# Mutating a minibinder against a DUF86 domain-containing protein

The target is a DUF86 domain-containing protein from an Actinomycetota bacterium.

Target sequence: MSWTISELRAELAQGDELMTTAISGGVEAFIANQADQDVVAWRLYRIAEGTCQLASEARGQYPTVAWPELRKLRNRLAHHFRTINPVFIFVYSAMDVPKMRHALRETTAP

Starting binder sequence: MSKLEKDIEFFKKILRVLLKEYKEDKDEDTLKLILMVVIKGKEKLHEEYGFDAESFSKIFNDVVEEVKNE

Predicted complex (target, then binder):
């Protein structure tokens, strides 16, 4: 089952809105709110799974995306969803998701 | 507050939380996460503001001392 870049972008756009809301109160509010943590963890998993389902040719078109780290993220979320440190997914959502969204919008070779 | 100061506070709040966790449990994965946040802070602040990486290291050390004295 293969994803397209367009499907990954759609997943990012939808997830970004939900994750931004979930982290908007800051890190202390986030670590105290299990529902927000579950939203972020699930959306990060969907995004990471999508990056793993892309064809290798499609990934090659966006070399600034951290593909190996996204595979590691997917594996952590798939196996130990509830044991991941919530600060990690907070930082990932706040810093790495926006970087990935930006990297997927850049044209490296028109 | 300036945009730089807001971003510095963002990182300081995250580091305080993690340093308190590390003080309690000495979890090596927490230590790795602290180091990741320090690196991300240095990179972002340098890229966006030209903020000196050694100045961020001083900020981090001040937070470490703050948490140790709690």
């Amino acid at each position: 089952m293969s994803w397209t870049i367009s499907e990954l972008r759609a997943e990012l756009a939808q997830g970004d809105e939900l994750m931004t809301t979930a982290i908007s109160g800051g890190v202390e509010a986030f670590i105290a709110n299990q529902a927000d943590q579950d939203v972020v963890a699930w959306r990060l998993y969907r995004i990471a799974e999508g990056t793993c389902q892309l064809a290798s040719e499609a990934r090659g078109q966006y070399p600034t995306v951290a593909w190996p780290e996204l595979r590691k993220l997917r594996n952590r979320l798939a196996h130990h969803f509830r044991t991941i440190n919530p600060v990690f997914i907070f930082v990932y959502s706040a810093m790495d998701v926006p970087k990935m969204r930006h990297a997927l919008r850049e044209t490296t070779a028109p | 507050m300036s945009k730089l100061e807001k971003d510095i506070e963002f990182f300081k709040k995250i580091l305080r939380v993690l340093l308190k966790e590390y003080k309690e449990d000495k979890d090596e994965d927490t230590l790795k996460l602290i180091l990741m946040v320090v690196i991300k802070g240095k990179e972002k602040l340098h890229e966006e503001y030209g903020f000196d990486a050694e100045s961020f290291s001083k900020i981090f050390n001040d937070v470490v001392e703050e948490v140790k004295n709690e």

Every structure and binding outcome described here was computed, and none was measured.

## 1. E21Q

Glu21, in the binder's first helix, formed a hydrogen bond with Asn85 in a target loop. With glutamine in its place, the modelled interface improved, and E21Q became the best design so far.

Gln21 kept the bond, although the binder's Met36 lost its contact with target Val91. Glutamine has the reach of glutamate without the charge, which may make it easier to draw out of water against a neutral partner.

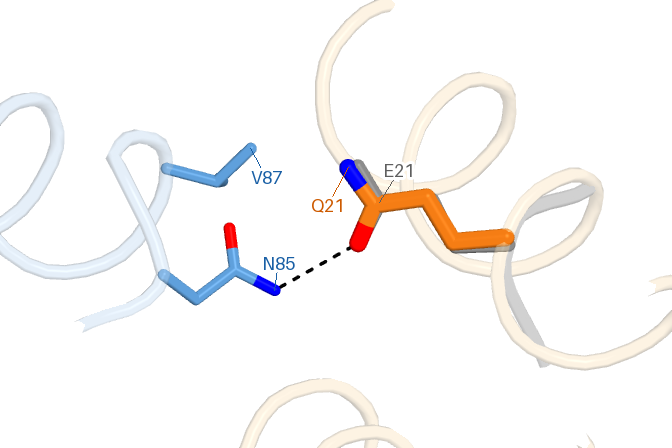
E21Q beside target Asn85 and Val87, with the old side chain in gray, the new one in orange and target residues in blue. Each close-up shows one of several predicted models, with close polar atoms joined by dashes; the text counts only contacts that most of the models share.

## 2. Q21S

This mutation shortened the binder's new Gln21, the partner of target Asn85, to serine. The variant came out behind E21Q in the prediction and was dropped.

Ser21 had no consistent contact with the target. Its hydroxyl can form hydrogen bonds, but it sits close to the backbone and probably could not span the gap.

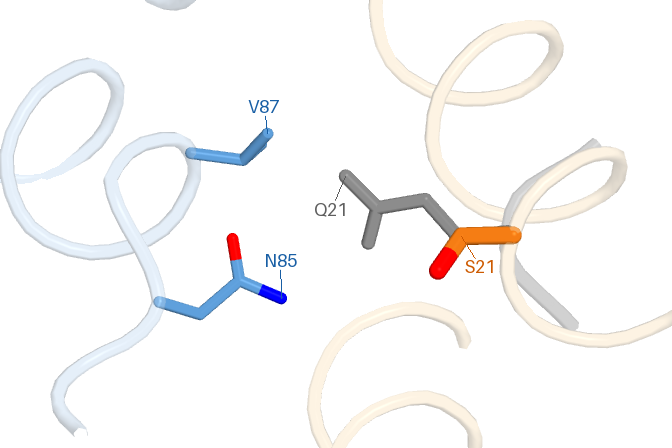
Q21S with target Asn85 and Val87.

## 3. F11E

Phe11 in the binder's first helix rested against target Met95. Replacing it with glutamate was expected to hurt binding, so the phenylalanine stayed.

Glu11 only grazed Met95. The binder's Phe10 also lost its contact with that methionine, and its Lys40 came away from target Val91. An aromatic ring offers methionine a broad nonpolar surface, and putting a charge there appears to have loosened the surrounding packing too.

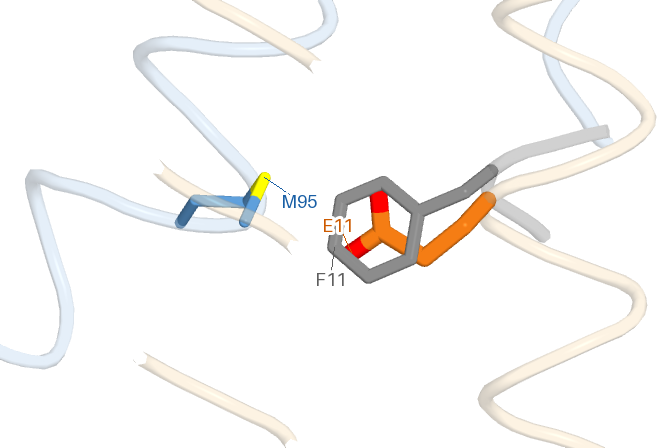
F11E next to target Met95.

## 4. I14W+K40P+K44F

The binder's Ile14, in the first helix, nestled against target Val27, Phe90 and Val91. In the second helix, Lys40 lay along target Val91 and Met95 and formed a salt bridge with Asp96, while Lys44 touched Met95. The variant with tryptophan, proline and phenylalanine at these positions ranked far worse and was discarded.

The prediction could not place the binder reliably. Tryptophan may have crowded the interface, and proline both disrupts helices and removes the charge needed for the salt bridge. The contribution of each mutation is unknown.

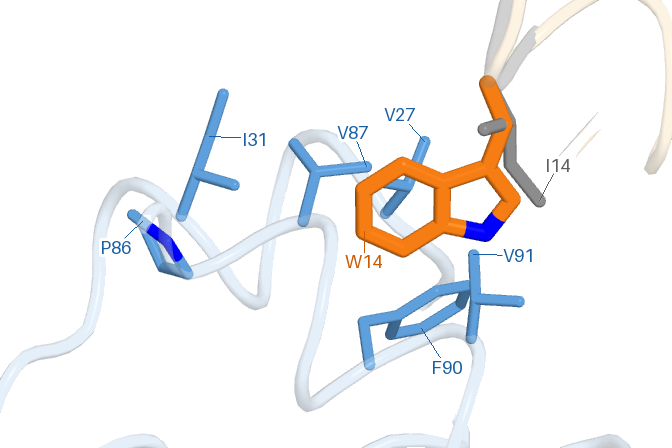
I14W, overlaid on the earlier design's pose, among target Val27, Ile31, Pro86, Val87, Phe90 and Val91.

## 5. I14A+V17K+K40R

Here the binder's Ile14, which met target Val27, Phe90 and Val91, became alanine. Val17, in light contact with target Val27, Glu28, Ile31 and Val87, became lysine, and Lys40, the partner of target Asp96, became arginine. Predicted binding was much worse, and none of the mutations was kept.

No dependable bound arrangement emerged. Arginine preserves the positive charge, so the likelier suspects were the lost bulk at position 14 and the new charge near nonpolar residues at position 17, though neither was isolated.

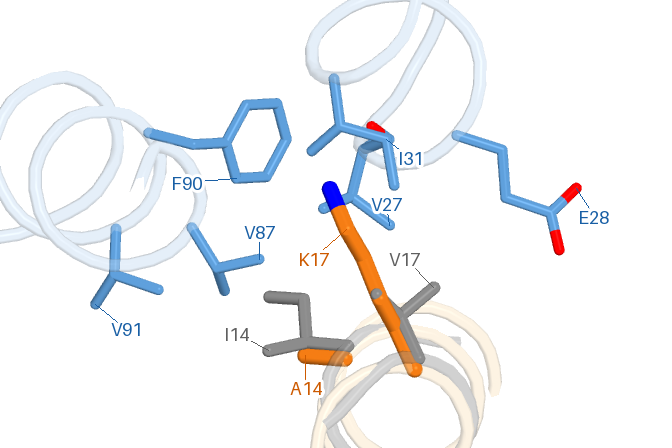
I14A and V17K, superimposed on the earlier design's pose, with target Val27, Glu28, Ile31, Val87, Phe90 and Val91.

## 6. K40F

The binder's Lys40 was changed alone, to phenylalanine. The lysine had run past target Val91 and Met95 and paired its charge with Asp96. The modelled interface deteriorated sharply, and Lys40 was retained.

Phe40 touched target Met95 and Lys99, but the salt bridge was gone. Elsewhere, the binder's Val37 gained contact with target Val91, while Phe10 and Lys44 lost Met95 and Leu33 lost Asn85. Lysine probably suits this spot because it combines a nonpolar stem with a charged tip, and a ring supplies only the nonpolar part.

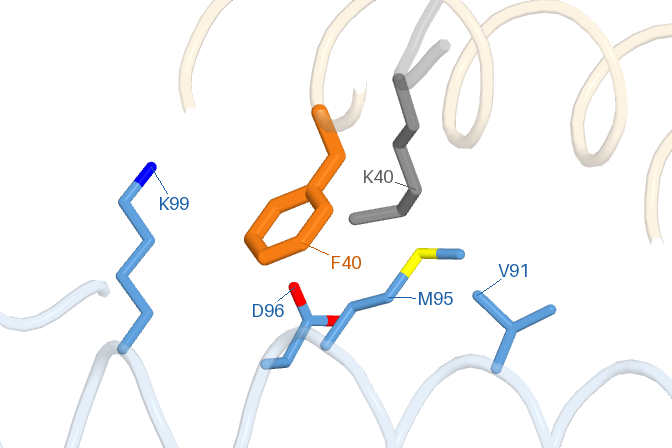
K40F with target Val91, Met95, Asp96 and Lys99.

## 7. V17L+L18Q+L33K

In the binder's first helix, Val17 brushed target Val27, Glu28, Ile31 and Val87, and Leu18 leaned on Val87. Leu33, in the second helix, covered target Asn85, Val87 and Phe88. Changing them to leucine, glutamine and lysine put the variant far behind the best design so far in the prediction, and it was set aside.

The binder's placement became uncertain. Both leucines around target Val87 had turned polar, which plausibly spoiled a hydrophobic contact, but the larger residue at position 17 may also have contributed.

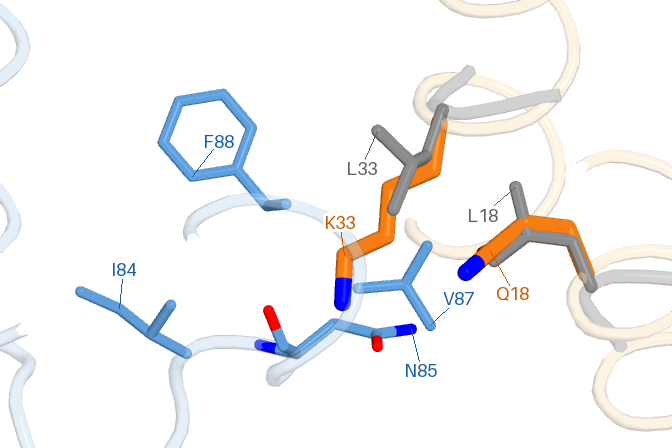
L33K and L18Q, laid over the earlier design's pose, near target Ile84, Asn85, Val87 and Phe88.

## 8. F10I+F11M+V17M

These mutations all lay in the binder's first helix. Phe10 had contacted target Phe90, Ala94 and Met95, Phe11 had contacted Met95, and Val17 had skimmed the surface around Ile31. The combination was predicted to bind far worse and was not carried forward.

The model gave no trustworthy complex to inspect. All the replacements were hydrophobic, which suggests that shape matters here as well as greasiness. The missing rings, the longer side chain at position 17, or both could have been responsible.

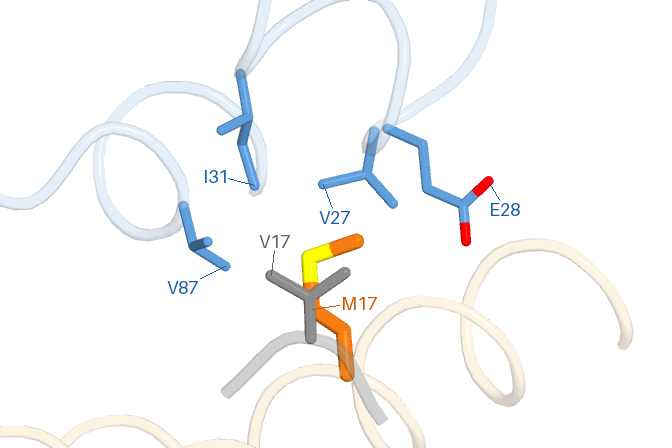
V17M with target Val27, Glu28, Ile31 and Val87.

## 9. L33R+V37I+K44F

This variant altered the binder's second helix, where Leu33 sat against target Asn85, Val87 and Phe88, Val37 just reached Val91, and Lys44 met Met95. It ranked much worse, leaving E21Q as the best design so far.

The way the chains fitted together was left unresolved. Arginine at position 33 would bring a large, charged group to a mostly nonpolar patch. That was a plausible cause, but it could not be separated from the added bulk at positions 37 and 44.

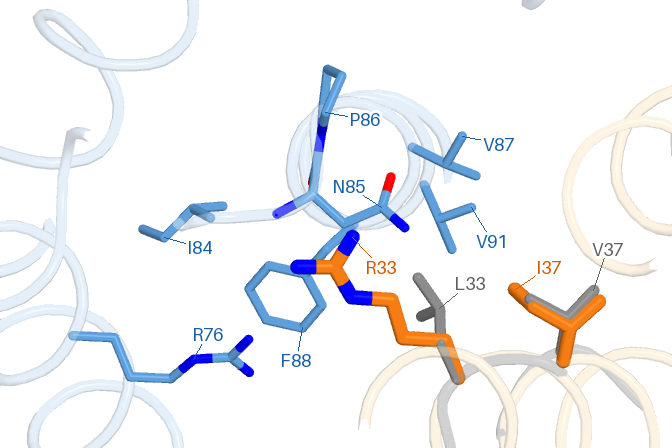
L33R and V37I, placed on the earlier design's pose, with target Arg76, Ile84, Asn85, Pro86, Val87, Phe88 and Val91.

## 10. V37A

The binder's Val37, which made only glancing contact with target Val91, was trimmed to alanine. The modelled interface deteriorated greatly, so valine stayed.

Ala37 no longer reached the target consistently, and the binder's Leu33, one helical turn away, lost its contact with target Val87. Val37 may therefore have mattered as a support for neighboring side chains more than through its own small contact.

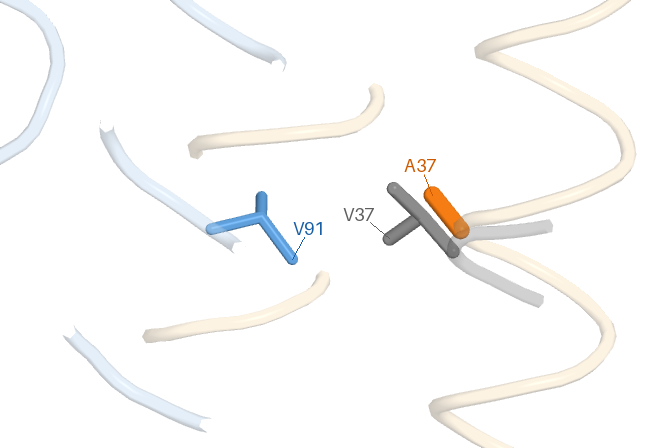
V37A facing target Val91.

## 11. K13R+L18G+K40R

The binder's Lys13, which grazed target Val27, and Lys40, which touched Val91 and Met95 and paired with Asp96, both became arginine. Leu18, a partner of target Val87, became glycine. Together the mutations were expected to hurt binding, and they were dropped.

Arg13 gained packing and a salt bridge with target Glu28. Arg40 held on to Met95 and Asp96 but not Val91, and Gly18 made no lasting contact. The binder's Met36 also lost target Phe88, and its Lys44 lost Met95. The lost packing, perhaps compounded by glycine's tendency to destabilize helices, seems to have outweighed the new charge pair.

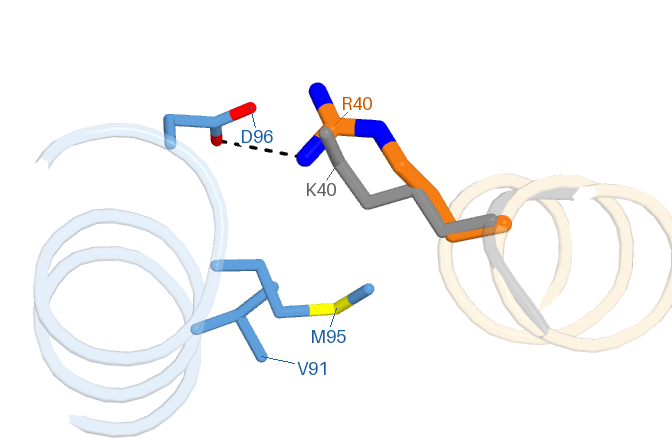
K40R alongside target Val91, Met95 and Asp96.

## 12. L18E

Glutamate replaced the binder's Leu18, which had rested on target Val87. In the prediction this variant fell far behind, and it was rejected.

The binder could not be positioned with any certainty. A carboxylate pressed against valine would give up water without gaining a polar partner. The preceding variant, which included glycine here, had suffered less, hinting that a negative charge at this position costs more than an empty space.

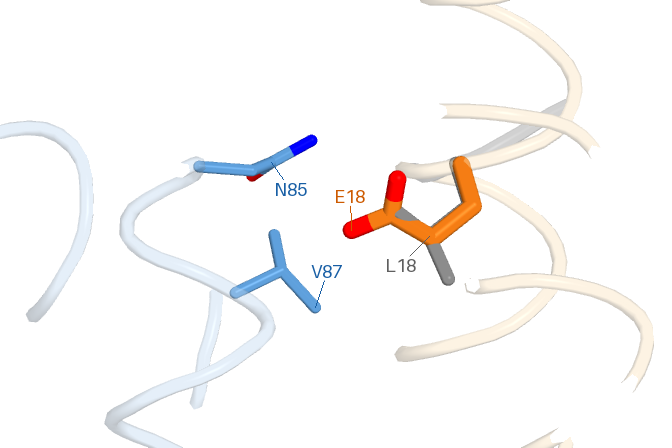
L18E, overlaid on the earlier design's pose, beside target Asn85 and Val87.

## 13. V17A

The binder's Val17 lay at the fringe of target Val27, Glu28, Ile31 and Val87. With alanine there, the design was predicted to bind much worse, so the mutation was not kept.

Ala17 retained only a faint contact with Ile31. Valine's light touches may have added up to a useful fit between the helix and the target, although they do not fully explain so large a change.

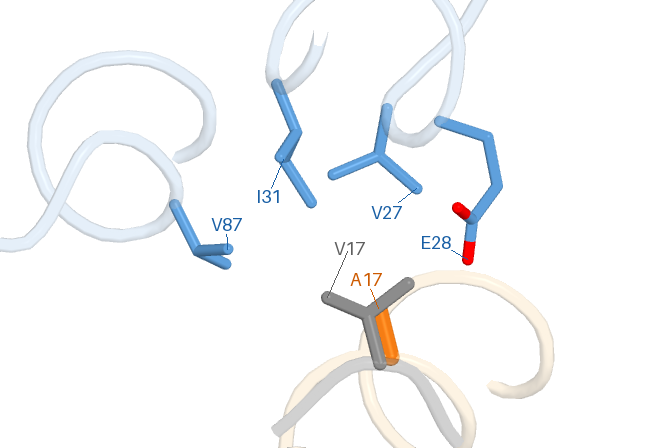
V17A among target Val27, Glu28, Ile31 and Val87.

## 14. Q21I

The binder's Gln21, hydrogen-bonded to target Asn85, was exchanged for isoleucine. This variant ranked far below the best design so far, and glutamine remained.

Ile21 could not form the bond and merely brushed target Val87. Taken with the glutamate and serine results, this suggested that position 21 needed both length and a polar tip, preferably an uncharged one.

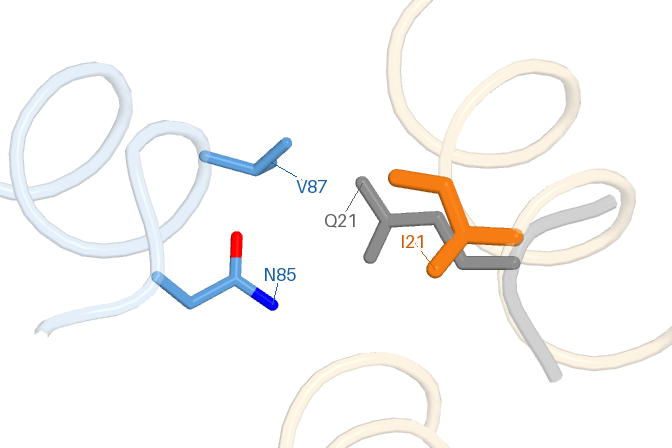
Q21I with target Asn85 and Val87.

## 15. L33A

This mutation cut the binder's Leu33, which spanned target Asn85, Val87 and Phe88, back to alanine. It was expected to hurt binding severely and was discarded.

No reliable binding geometry was found. The earlier lysine and arginine replacements had come with other mutations, but this one isolated the position. Removing bulk was enough without adding charge, so the leucine probably served as a hydrophobic anchor.

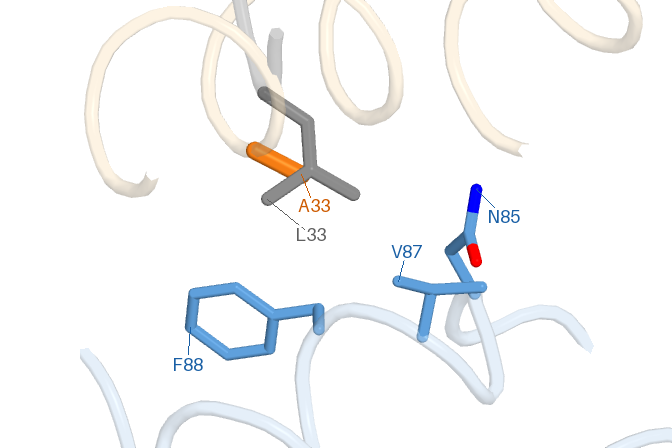
L33A, superimposed on the earlier design's pose, near target Asn85, Val87 and Phe88.

## 16. I14V

The binder's Ile14, set against target Val27, Phe90 and Val91, was shortened by one carbon to valine. Predicted binding was about unchanged, and the best design so far kept its isoleucine.

Val14 reached the same target residues. Both side chains are nonpolar and branch close to the backbone, which probably preserved the fit. The tryptophan and alanine tried earlier had been far larger changes in size.

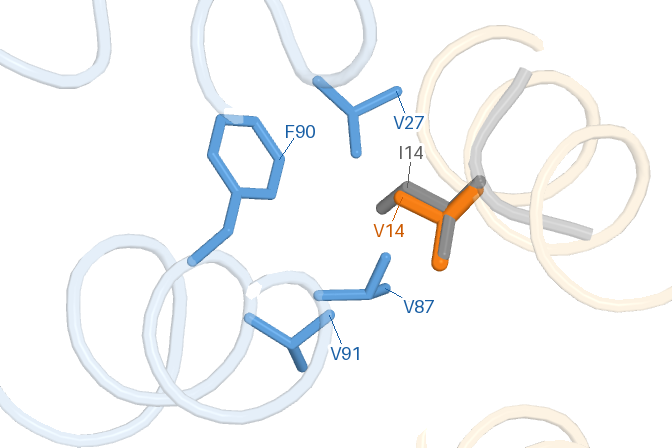
I14V with target Val27, Val87, Phe90 and Val91.

## 17. T30V+K32D+D52A

Thr30, in the binder's second helix, lightly touched target Asn85. Neither Lys32 in the same helix nor Asp52 in a binder loop had a persistent contact with the target. With valine, aspartate and alanine at these positions, the modelled interface improved, and the mutations joined E21Q in a new best design so far.

Val30 still only grazed Asn85, and Asp32 and Ala52 stayed clear of the target. The binder's Met36, however, regained its contact with target Val91. A subtle adjustment of the second helix is possible, but the contacts did not establish the cause or single out a mutation.

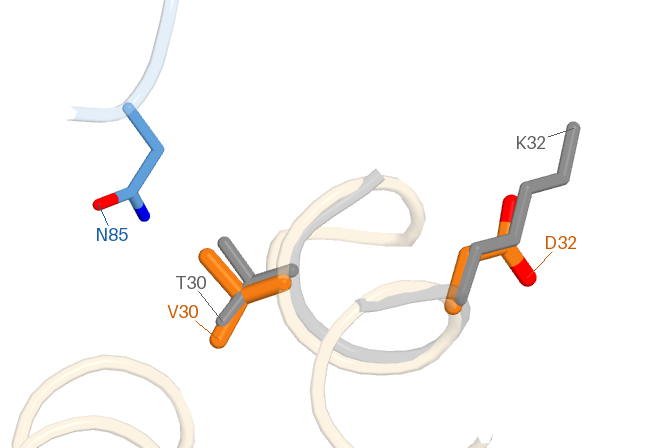
T30V and K32D with target Asn85.

## The resulting design

The best design overall was E21Q+T30V+K32D+D52A. It ranked far better than the starting binder, and its interface was predicted with confidence.

Final binder sequence: MSKLEKDIEFFKKILRVLLKQYKEDKDEDVLDLILMVVIKGKEKLHEEYGFAAESFSKIFNDVVEEVKNE

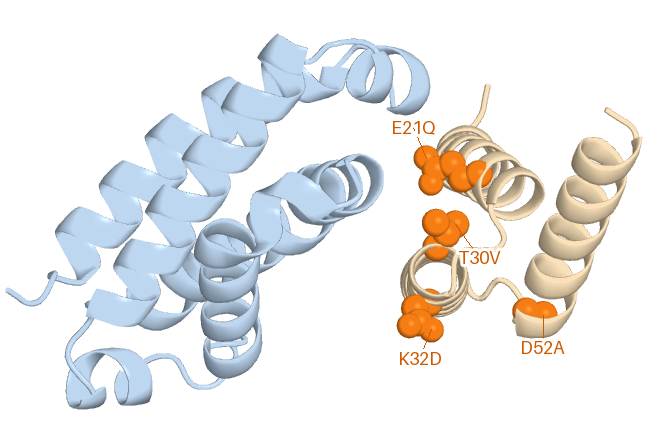
The whole final complex, with the target in pale blue, the binder in pale orange and side chains that differ from the start as orange spheres.

## What this target wants from a binder

The predictions favor a closely fitted nonpolar face over the target's helical stretch from Val87 to Met95 and nearby Val27 and Ile31. On the binder's first helix, that means aromatic rings at positions 10 and 11 around target Met95, though only Phe11 was tested alone. It also means isoleucine or valine at 14, valine at 17 against target Ile31, and leucine at 18 against Val87. On the second helix, Leu33 and Met36 cover target Val87, Phe88 and Val91, with Val37 as a likely support and the stem of Lys44 beside Met95.

At the edges of this face, the models prefer long polar side chains: glutamine at binder position 21 for the hydrogen bond to target Asn85, and lysine at 40 for the salt bridge to Asp96.

The predictions argue against negative charge at binder positions 11 and 18, a short or nonpolar residue at 21, phenylalanine at 40, and alanine at 17, 33 or 37. They favor keeping the valines at 17 and 37 filled out, however slight their contacts may look.